User: How can a nanobody grip a site where greasy helical side chains lie beside a loop bearing both acidic and aromatic residues? The target is the zinc chelation protein SecC from Brevibacillus laterosporus.

Target sequence: MLHKYIDLDLTWDNENYITTAHNIVKNMQADYKPDTIAAAINLWHKYAHATHPVIRKAGIIEASIEYSIATIMDIPITQAALASKYNVSAGTISKRVQDMLDNDWFTEQTTS

Starting nanobody: QVQLQESGGGLVQAGGSLRLSCATSTHTSSFKYMAWFRQAPGKEREFVAVLRLSDGITDYANSVKNRFTISRDNAKNTVYLQMNSLKPEDTAVYYCAALKYYTGFILPSMVKNWGQGTQVTVSS

In silico complex, binder last:
Amino acid sequence: MLHKYIDLDLTWDNENYITTAHNIVKNMQADYKPDTIAAAINLWHKYAHATHPVIRKAGIIEASIEYSIATIMDIPITQAALASKYNVSAGTISKRVQDMLDNDWFTEQTTS
Amino acid sequence: QVQLQESGGGLVQAGGSLRLSCATSTHTSSFKYMAWFRQAPGKEREFVAVLRLSDGITDYANSVKNRFTISRDNAKNTVYLQMNSLKPEDTAVYYCAALKYYTGFILPSMVKNWGQGTQVTVSS
Repeated sequence: MLHKYIDLDLTWDNENYITTAHNIVKNMQADYKPDTIAAAINLWHKYAHATHPVIRKAGIIEASIEYSIATIMDIPITQAALASKYNVSAGTISKRVQDMLDNDWFTEQTTS
Repeated sequence: QVQLQESGGGLVQAGGSLRLSCATSTHTSSFKYMAWFRQAPGKEREFVAVLRLSDGITDYANSVKNRFTISRDNAKNTVYLQMNSLKPEDTAVYYCAALKYYTGFILPSMVKNWGQGTQVTVSS
């Protein structure tokens, strides 16, 4: 269901973004409701489309998306736990999460 | 705890305009956004518009862009939804909501504080 949503219903600018979306499902499916994971995919899709991030290391986006969605939904999780889960630093997660949650990247551009 | 009260709903002919208001009961700094949602009969609540309180940045659902405008009056702790060029498909109960986060989308399940709603009916 979620894998079909990623592949068939969403349009992606980059193959790596599609791979990251599937990783989000795989990494979250044991601990989160499907609706929560769908929200994580939607966040990643909108963020990627708006900011065109360069993915330098696997796990940074996945950890940051999981923390961001958990934070929005008041699900208890720590950056330290996610740093361990994804083998990335808590500082890297913190910086990316701040960009995702405290930025206006979603604002439409006035140019065509 | 934030208490939200919508007003300004009513019956209007297609092509008409209405202005909805959402008053808050307190000056709370824990919420960064105010948003409008709507629920048509037999449908789920859907996002309409959002305003960031600190600087006035806005976002809109595609179905209402260029017809609806969200705004704020800081002196009255009131958020408005100006609805122009109304269509029968805009018929719904309109709810305001207070949000801590907005990331380009929002689901009703992410909203902790709803108003009671105000009915908007657009006749053809």

Model: The structures and outcomes here are all computational predictions, not measurements. The starting design approaches this mixed surface mainly through its CDR2 and CDR3 loops. Numbering is sequential along each chain, not by an antibody scheme.

User: What happens with Y to N at position 101, F to L at 105 and L to N at 107?

Model: These CDR3 replacements are expected to hurt badly. Binder Y101 lies against target T71, I72 and L101, binder F105 covers target A39, N42, L43 and K46, and binder L107 grazes target A39. No reliable pose remains, perhaps because so much nonpolar surface goes at once.

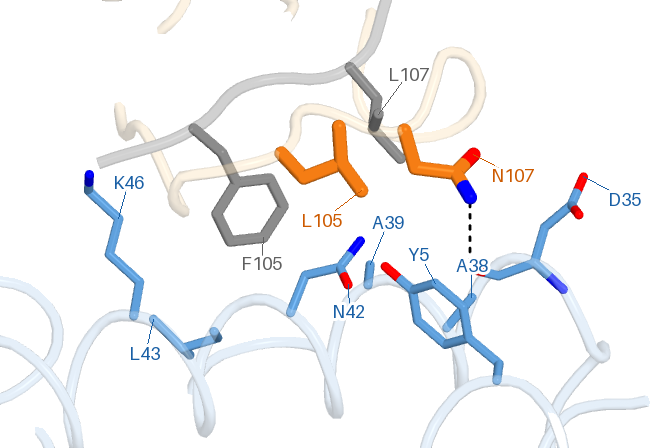
F to L at 105 and L to N at 107 near target A39, N42, L43 and K46, with old side chains gray, new ones orange and target residues blue. In every panel, a dashed line is a polar contact in that particular model; only those that persist from model to model count as bonds in the text.

User: And I to R at position 57, in CDR2?

Model: It is a better predicted binder and becomes the current lead. Isoleucine only rests against target D104 and F106. Arginine keeps the F106 contact and forms a salt bridge with D104, so a long chain with a positive tip seems to suit both neighbors. Binder Y33, V50 and R52 also settle against target F106.

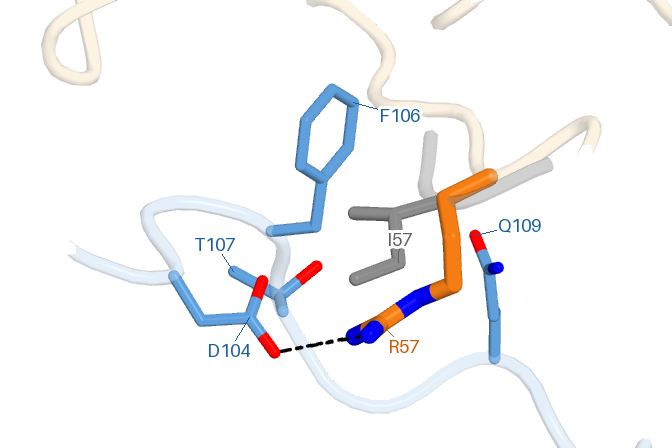
I to R at 57, with target D104 and F106.

User: What about Y to G at position 33, V to I at 50 and L to Y at 107?

Model: Binding becomes far less likely, by the model. In the current lead, binder Y33 in CDR1 and V50 touch target F106, while binder L107 meets target A39. The variant has no dependable placement. Losing a ring or crowding the other sites could be responsible.

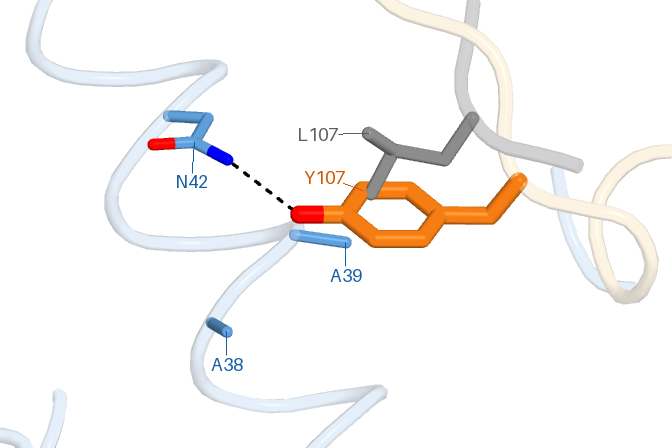
L to Y at 107, with target A38, A39 and N42.

User: How does R to G at position 57 fare?

Model: It is expected to hurt. Glycine loses the bridge to target D104 and the contact with F106, from which binder Y33, V50 and R52 also withdraw. Binder D55 ends up near target D104, where the like charges probably repel.

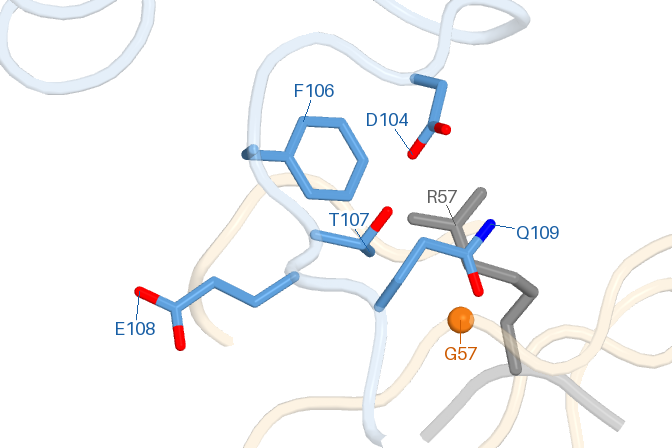
R to G at 57, with target D104 and F106.

User: And Y to K at position 102, in CDR3?

Model: That gives a much poorer predicted binder. The tyrosine nestles against target W105 and F106, whereas with lysine the model cannot settle on a pose. A flexible, charged chain is probably a poor substitute for a flat ring there.

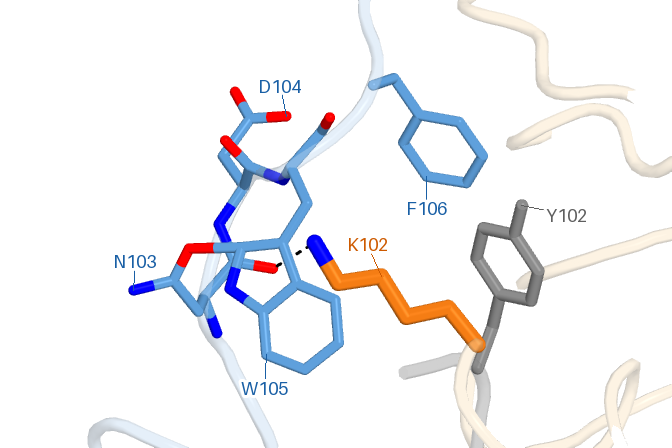
Y to K at 102, with target D104, W105 and F106.

User: What does T to L at position 103 do?

Model: The design is less likely to bind, by the model. Threonine touches target L43 and W105. Leucine also reaches I72, but binder Y101 loses target T71, suggesting that leucine's shape disturbs neighboring packing.

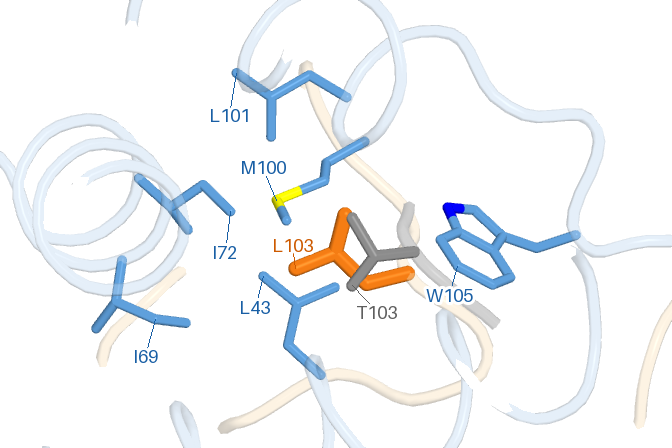
T to L at 103, with target L43, I72 and W105.

User: How about Y to R at position 102, T to Y at 103 and G to I at 104?

Model: Together they are expected to hurt greatly. In the current lead, the first two contact target W105, and the backbone of binder G104 hydrogen-bonds to target K46. No convincing complex forms, possibly because of added charge and bulk in this stretch of CDR3.

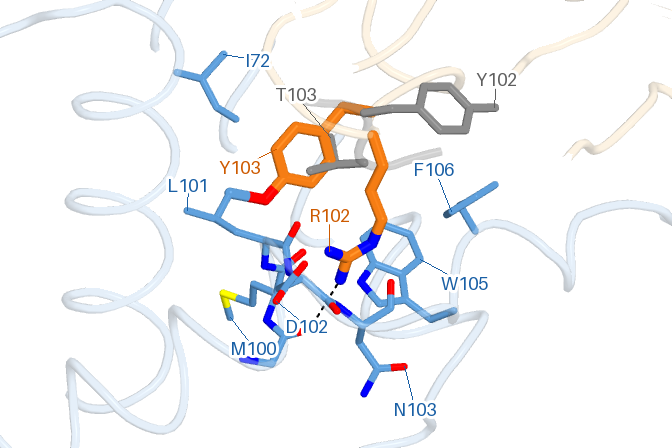
Y to R at 102 and T to Y at 103, with target L101, W105 and F106.

User: And T to E at position 103?

Model: Predicted binding falls sharply, with no trustworthy pose. Glutamate would put a charge where threonine meets target L43 and W105, and shielding that charge from water is probably costly.

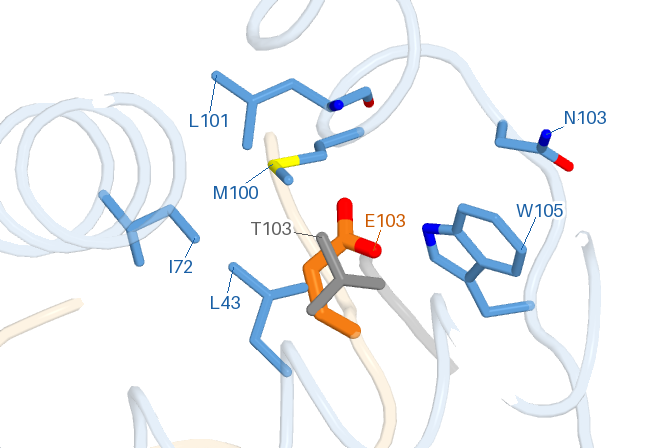
T to E at 103, with target L43, I72 and W105.

User: What follows from Y to H at position 101, Y to T at 102 and F to Y at 105?

Model: A far poorer predicted binder. The original rings cover target I72, F106 and L43, respectively, and the variant finds no firm placement. Each position becomes more polar, which may suit these surfaces badly, though the effects cannot be separated.

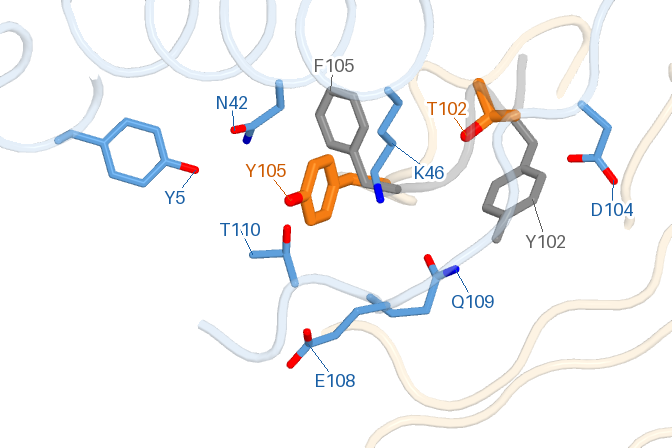
F to Y at 105 and Y to T at 102, with target N42, K46 and D104.

User: What about R to E at position 52, T to I at 103 and M to F at 110?

Model: The combination is expected to help, and all three carry into the current lead. Binder E52 touches target F106, as arginine does. Binder I103 adds target I72 to L43 and W105, and binder F110 adds target A39 to I72 and M73. Binder V50 leaves target F106, and binder G104 loses its hydrogen bond. Fuller nonpolar packing may outweigh those losses, but no replacement earns individual credit.

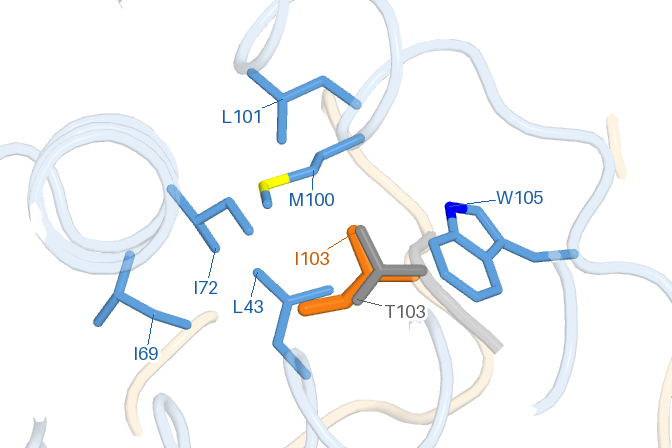
T to I at 103, with target L43, I72 and W105.

User: And Y to L at position 101?

Model: This design is much less likely to bind, by the model. Tyrosine spans target T71, I72 and L101, while leucine keeps only I72. The ring's breadth appears to matter beyond simple greasiness.

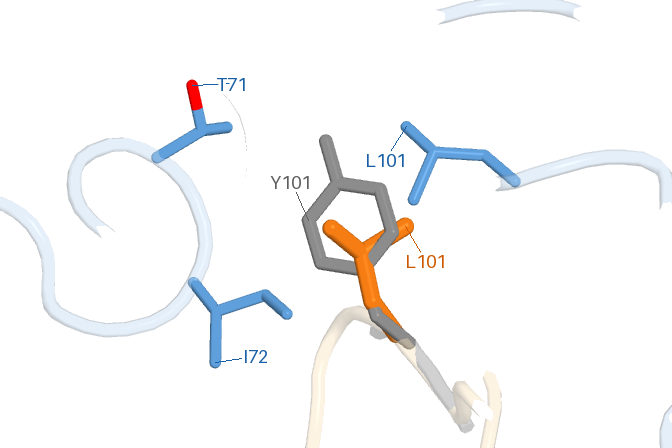
Y to L at 101, with target T71, I72 and L101.

User: How do D to E at position 59, I to T at 103 and F to Y at 110 fare?

Model: They are expected to hurt severely. Binder D59, in CDR2, touches target F106 and hydrogen-bonds to T107, while binder I103 and F110 share target I72. The pose becomes unreliable. A longer acid might miss its partner, and the new hydroxyls may sit poorly on nonpolar surface.

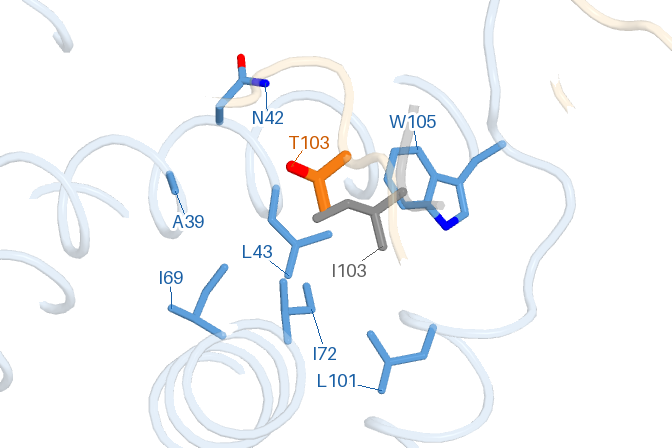
I to T at 103, with target L43, I72 and W105.

User: What about D to T at position 59, Y to M at 102 and F to W at 110?

Model: The result is a far poorer predicted binder, without a credible pose. The replacements remove the acid bonded to target T107 and the ring against target W105 and F106, and enlarge the ring beside target A39, I72 and M73. Any could contribute.

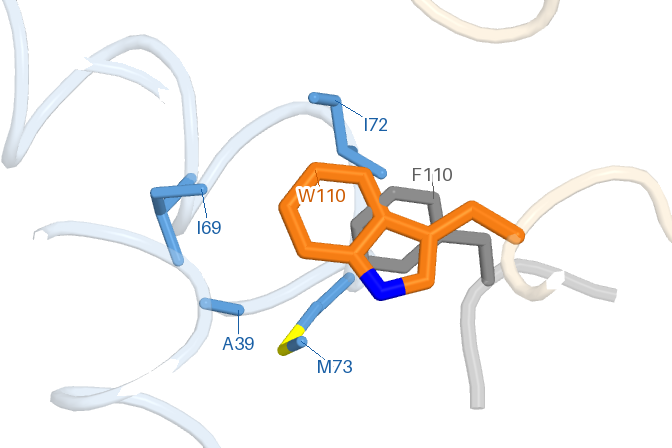
F to W at 110, with target A39, I72 and M73.

User: And E to R at position 52, Y to F at 102 and S to T at 109?

Model: Binding is less likely, by the model, though these positions keep their partners: target F106 for 52, W105 and F106 for 102, and a glancing touch of M73 for 109. Binder V50 regains target F106, and binder R57 hydrogen-bonds to its backbone, but binder D59 loses its bond to target T107. These mixed changes offer no clear explanation.

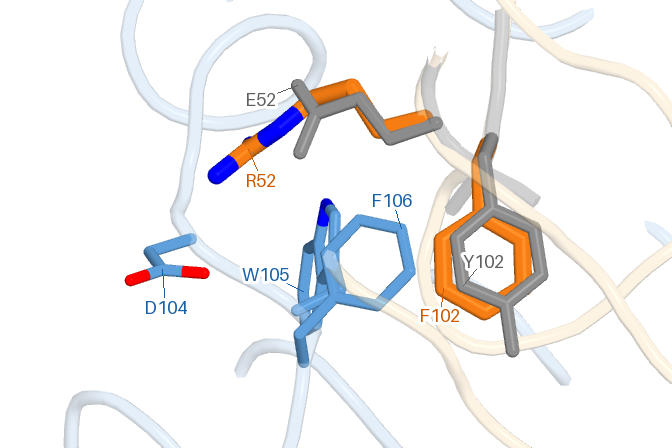
Y to F at 102 and E to R at 52, with target D104, W105 and F106.

User: What comes of Y to V at position 102, I to V at 103 and L to F at 107?

Model: They are expected to do considerable harm, leaving no dependable pose. Two side chains that meet target W105 shrink, possibly opening gaps, while the one against target A39 grows.

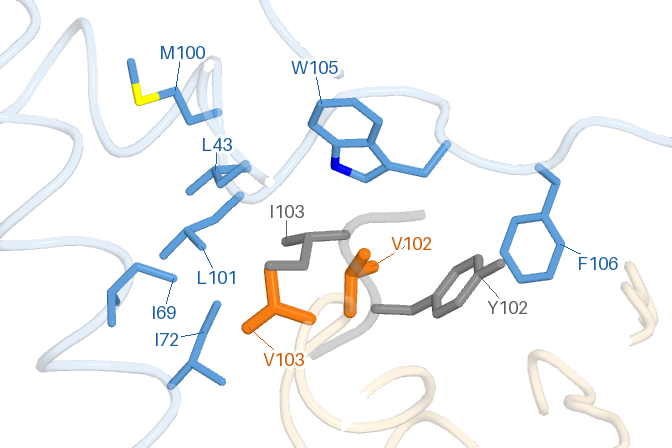
I to V at 103 and Y to V at 102, overlaid on the current lead's pose, with target L43, W105 and F106.

User: And G to E at position 104?

Model: It makes a much poorer predicted binder. Glycine only brushes target K46 and W105. Glutamate might seem a partner for that lysine, yet no reliable complex emerges. The loop may need glycine's small size or backbone freedom.

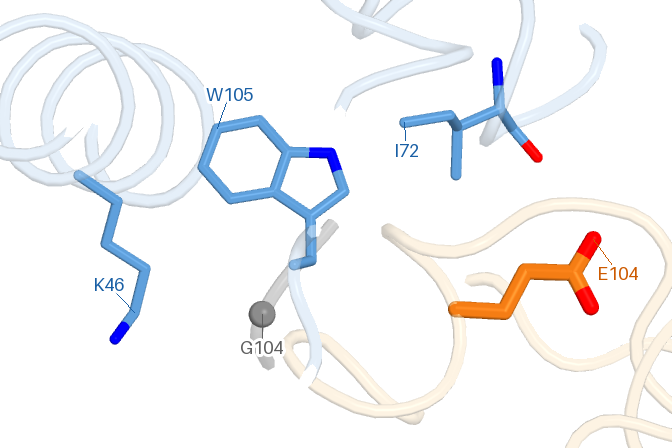
G to E at 104, overlaid on the current lead's pose, with target K46 and W105.

User: How about I to F at position 103?

Model: That is expected to hurt. Phenylalanine keeps target L43, I72 and W105 and also reaches M100 and L101. Touching more does not guarantee a better fit, and the ring may be too bulky.

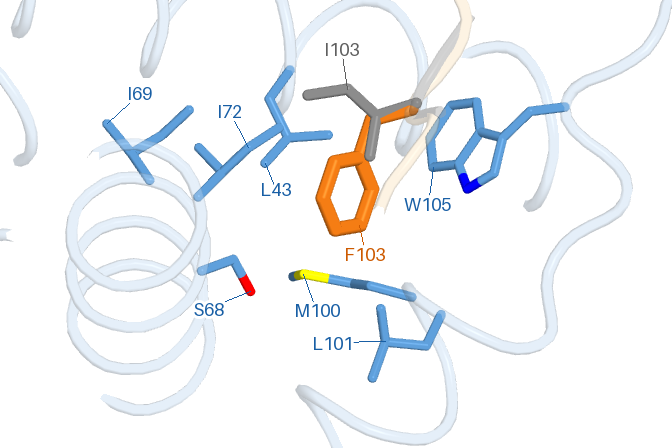
I to F at 103, with target L43, I72, M100, L101 and W105.

User: What about F to L at position 31, E to N at 52 and R to S at 57?

Model: Binding is far less likely, by the model. Binder position 31, in CDR1, has no lasting contact either way. Positions 52 and 57 both release target F106, the bridge to target D104 disappears, and binder D59 loses its bond to target T107. CDR2's loosened hold is the likely cause.

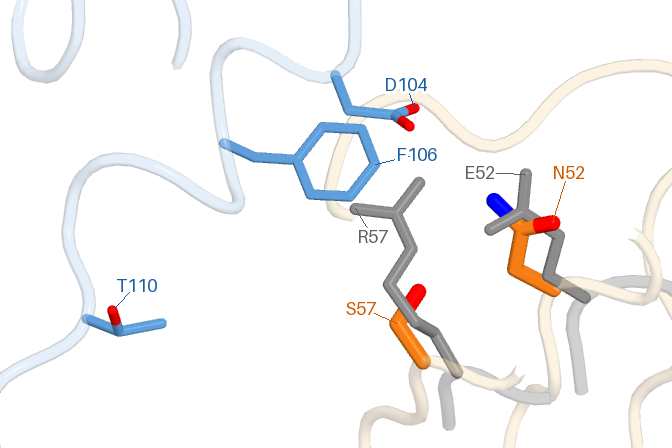
R to S at 57 and E to N at 52, with target D104 and F106.

User: And Y to R at position 102 alone?

Model: It is a far poorer predicted binder. Arginine gives up target W105, keeps F106, bridges to D104 and makes backbone hydrogen bonds with target L101 and D102. The pose shifts: binder K32 and Y33 engage target D102, but binder Y33 and E52 leave target F106, and binder R57 loses its bridge. The new polar contacts apparently cannot make up for the original arrangement.

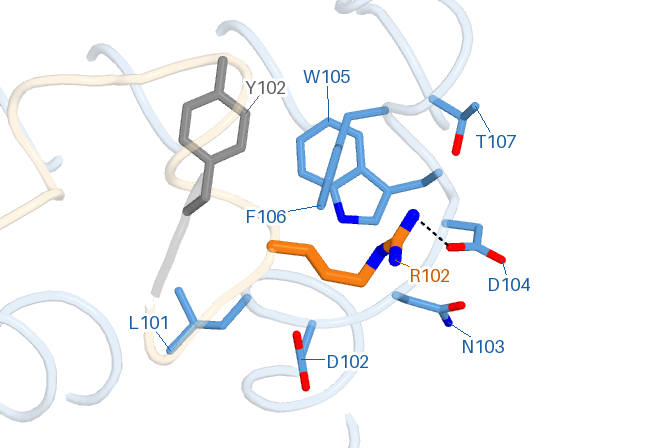
Y to R at 102, with target L101, D102, D104, W105 and F106.

User: Which design is best overall?

Model: The one with R to E at position 52, I to R at 57, T to I at 103 and M to F at 110. It is a far better predicted binder than the start, with moderate confidence in its interface.

Its sequence: QVQLQESGGGLVQAGGSLRLSCATSTHTSSFKYMAWFRQAPGKEREFVAVLELSDGRTDYANSVKNRFTISRDNAKNTVYLQMNSLKPEDTAVYYCAALKYYIGFILPSFVKNWGQGTQVTVSS

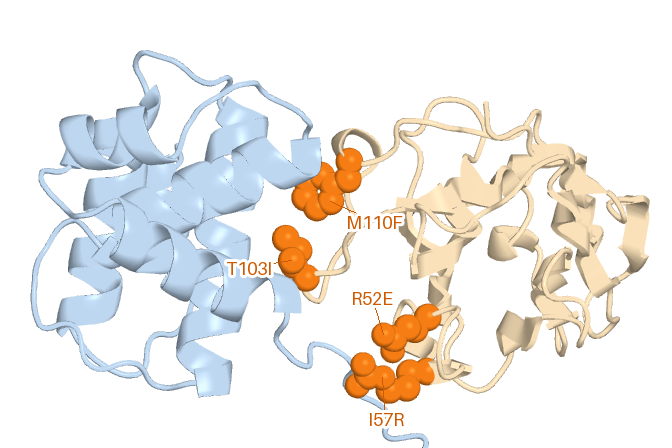
The whole final complex, with target pale blue, binder pale orange and side chains that differ from the start as orange spheres.

User: What does this target want from a binder?

Model: The predictions favor broad rings on CDR3: Y101 across target T71, I72 and L101, and Y102 against target W105 and F106. They favor a compact, uncharged side chain at binder 103, with isoleucine in the best design, and glycine at 104. Binder F105 and F110 cover the helical face around target A39, L43 and M73, though neither is tested alone.

In CDR2, they favor R57 pairing with target D104, and the best design joins it with E52, D59 and CDR1's Y33 around target F106. They disfavor trading binder ring 101 for leucine or ring 102 for a positive chain, placing acids at 103 or 104, and putting leucine or phenylalanine at 103 just to reach more surface.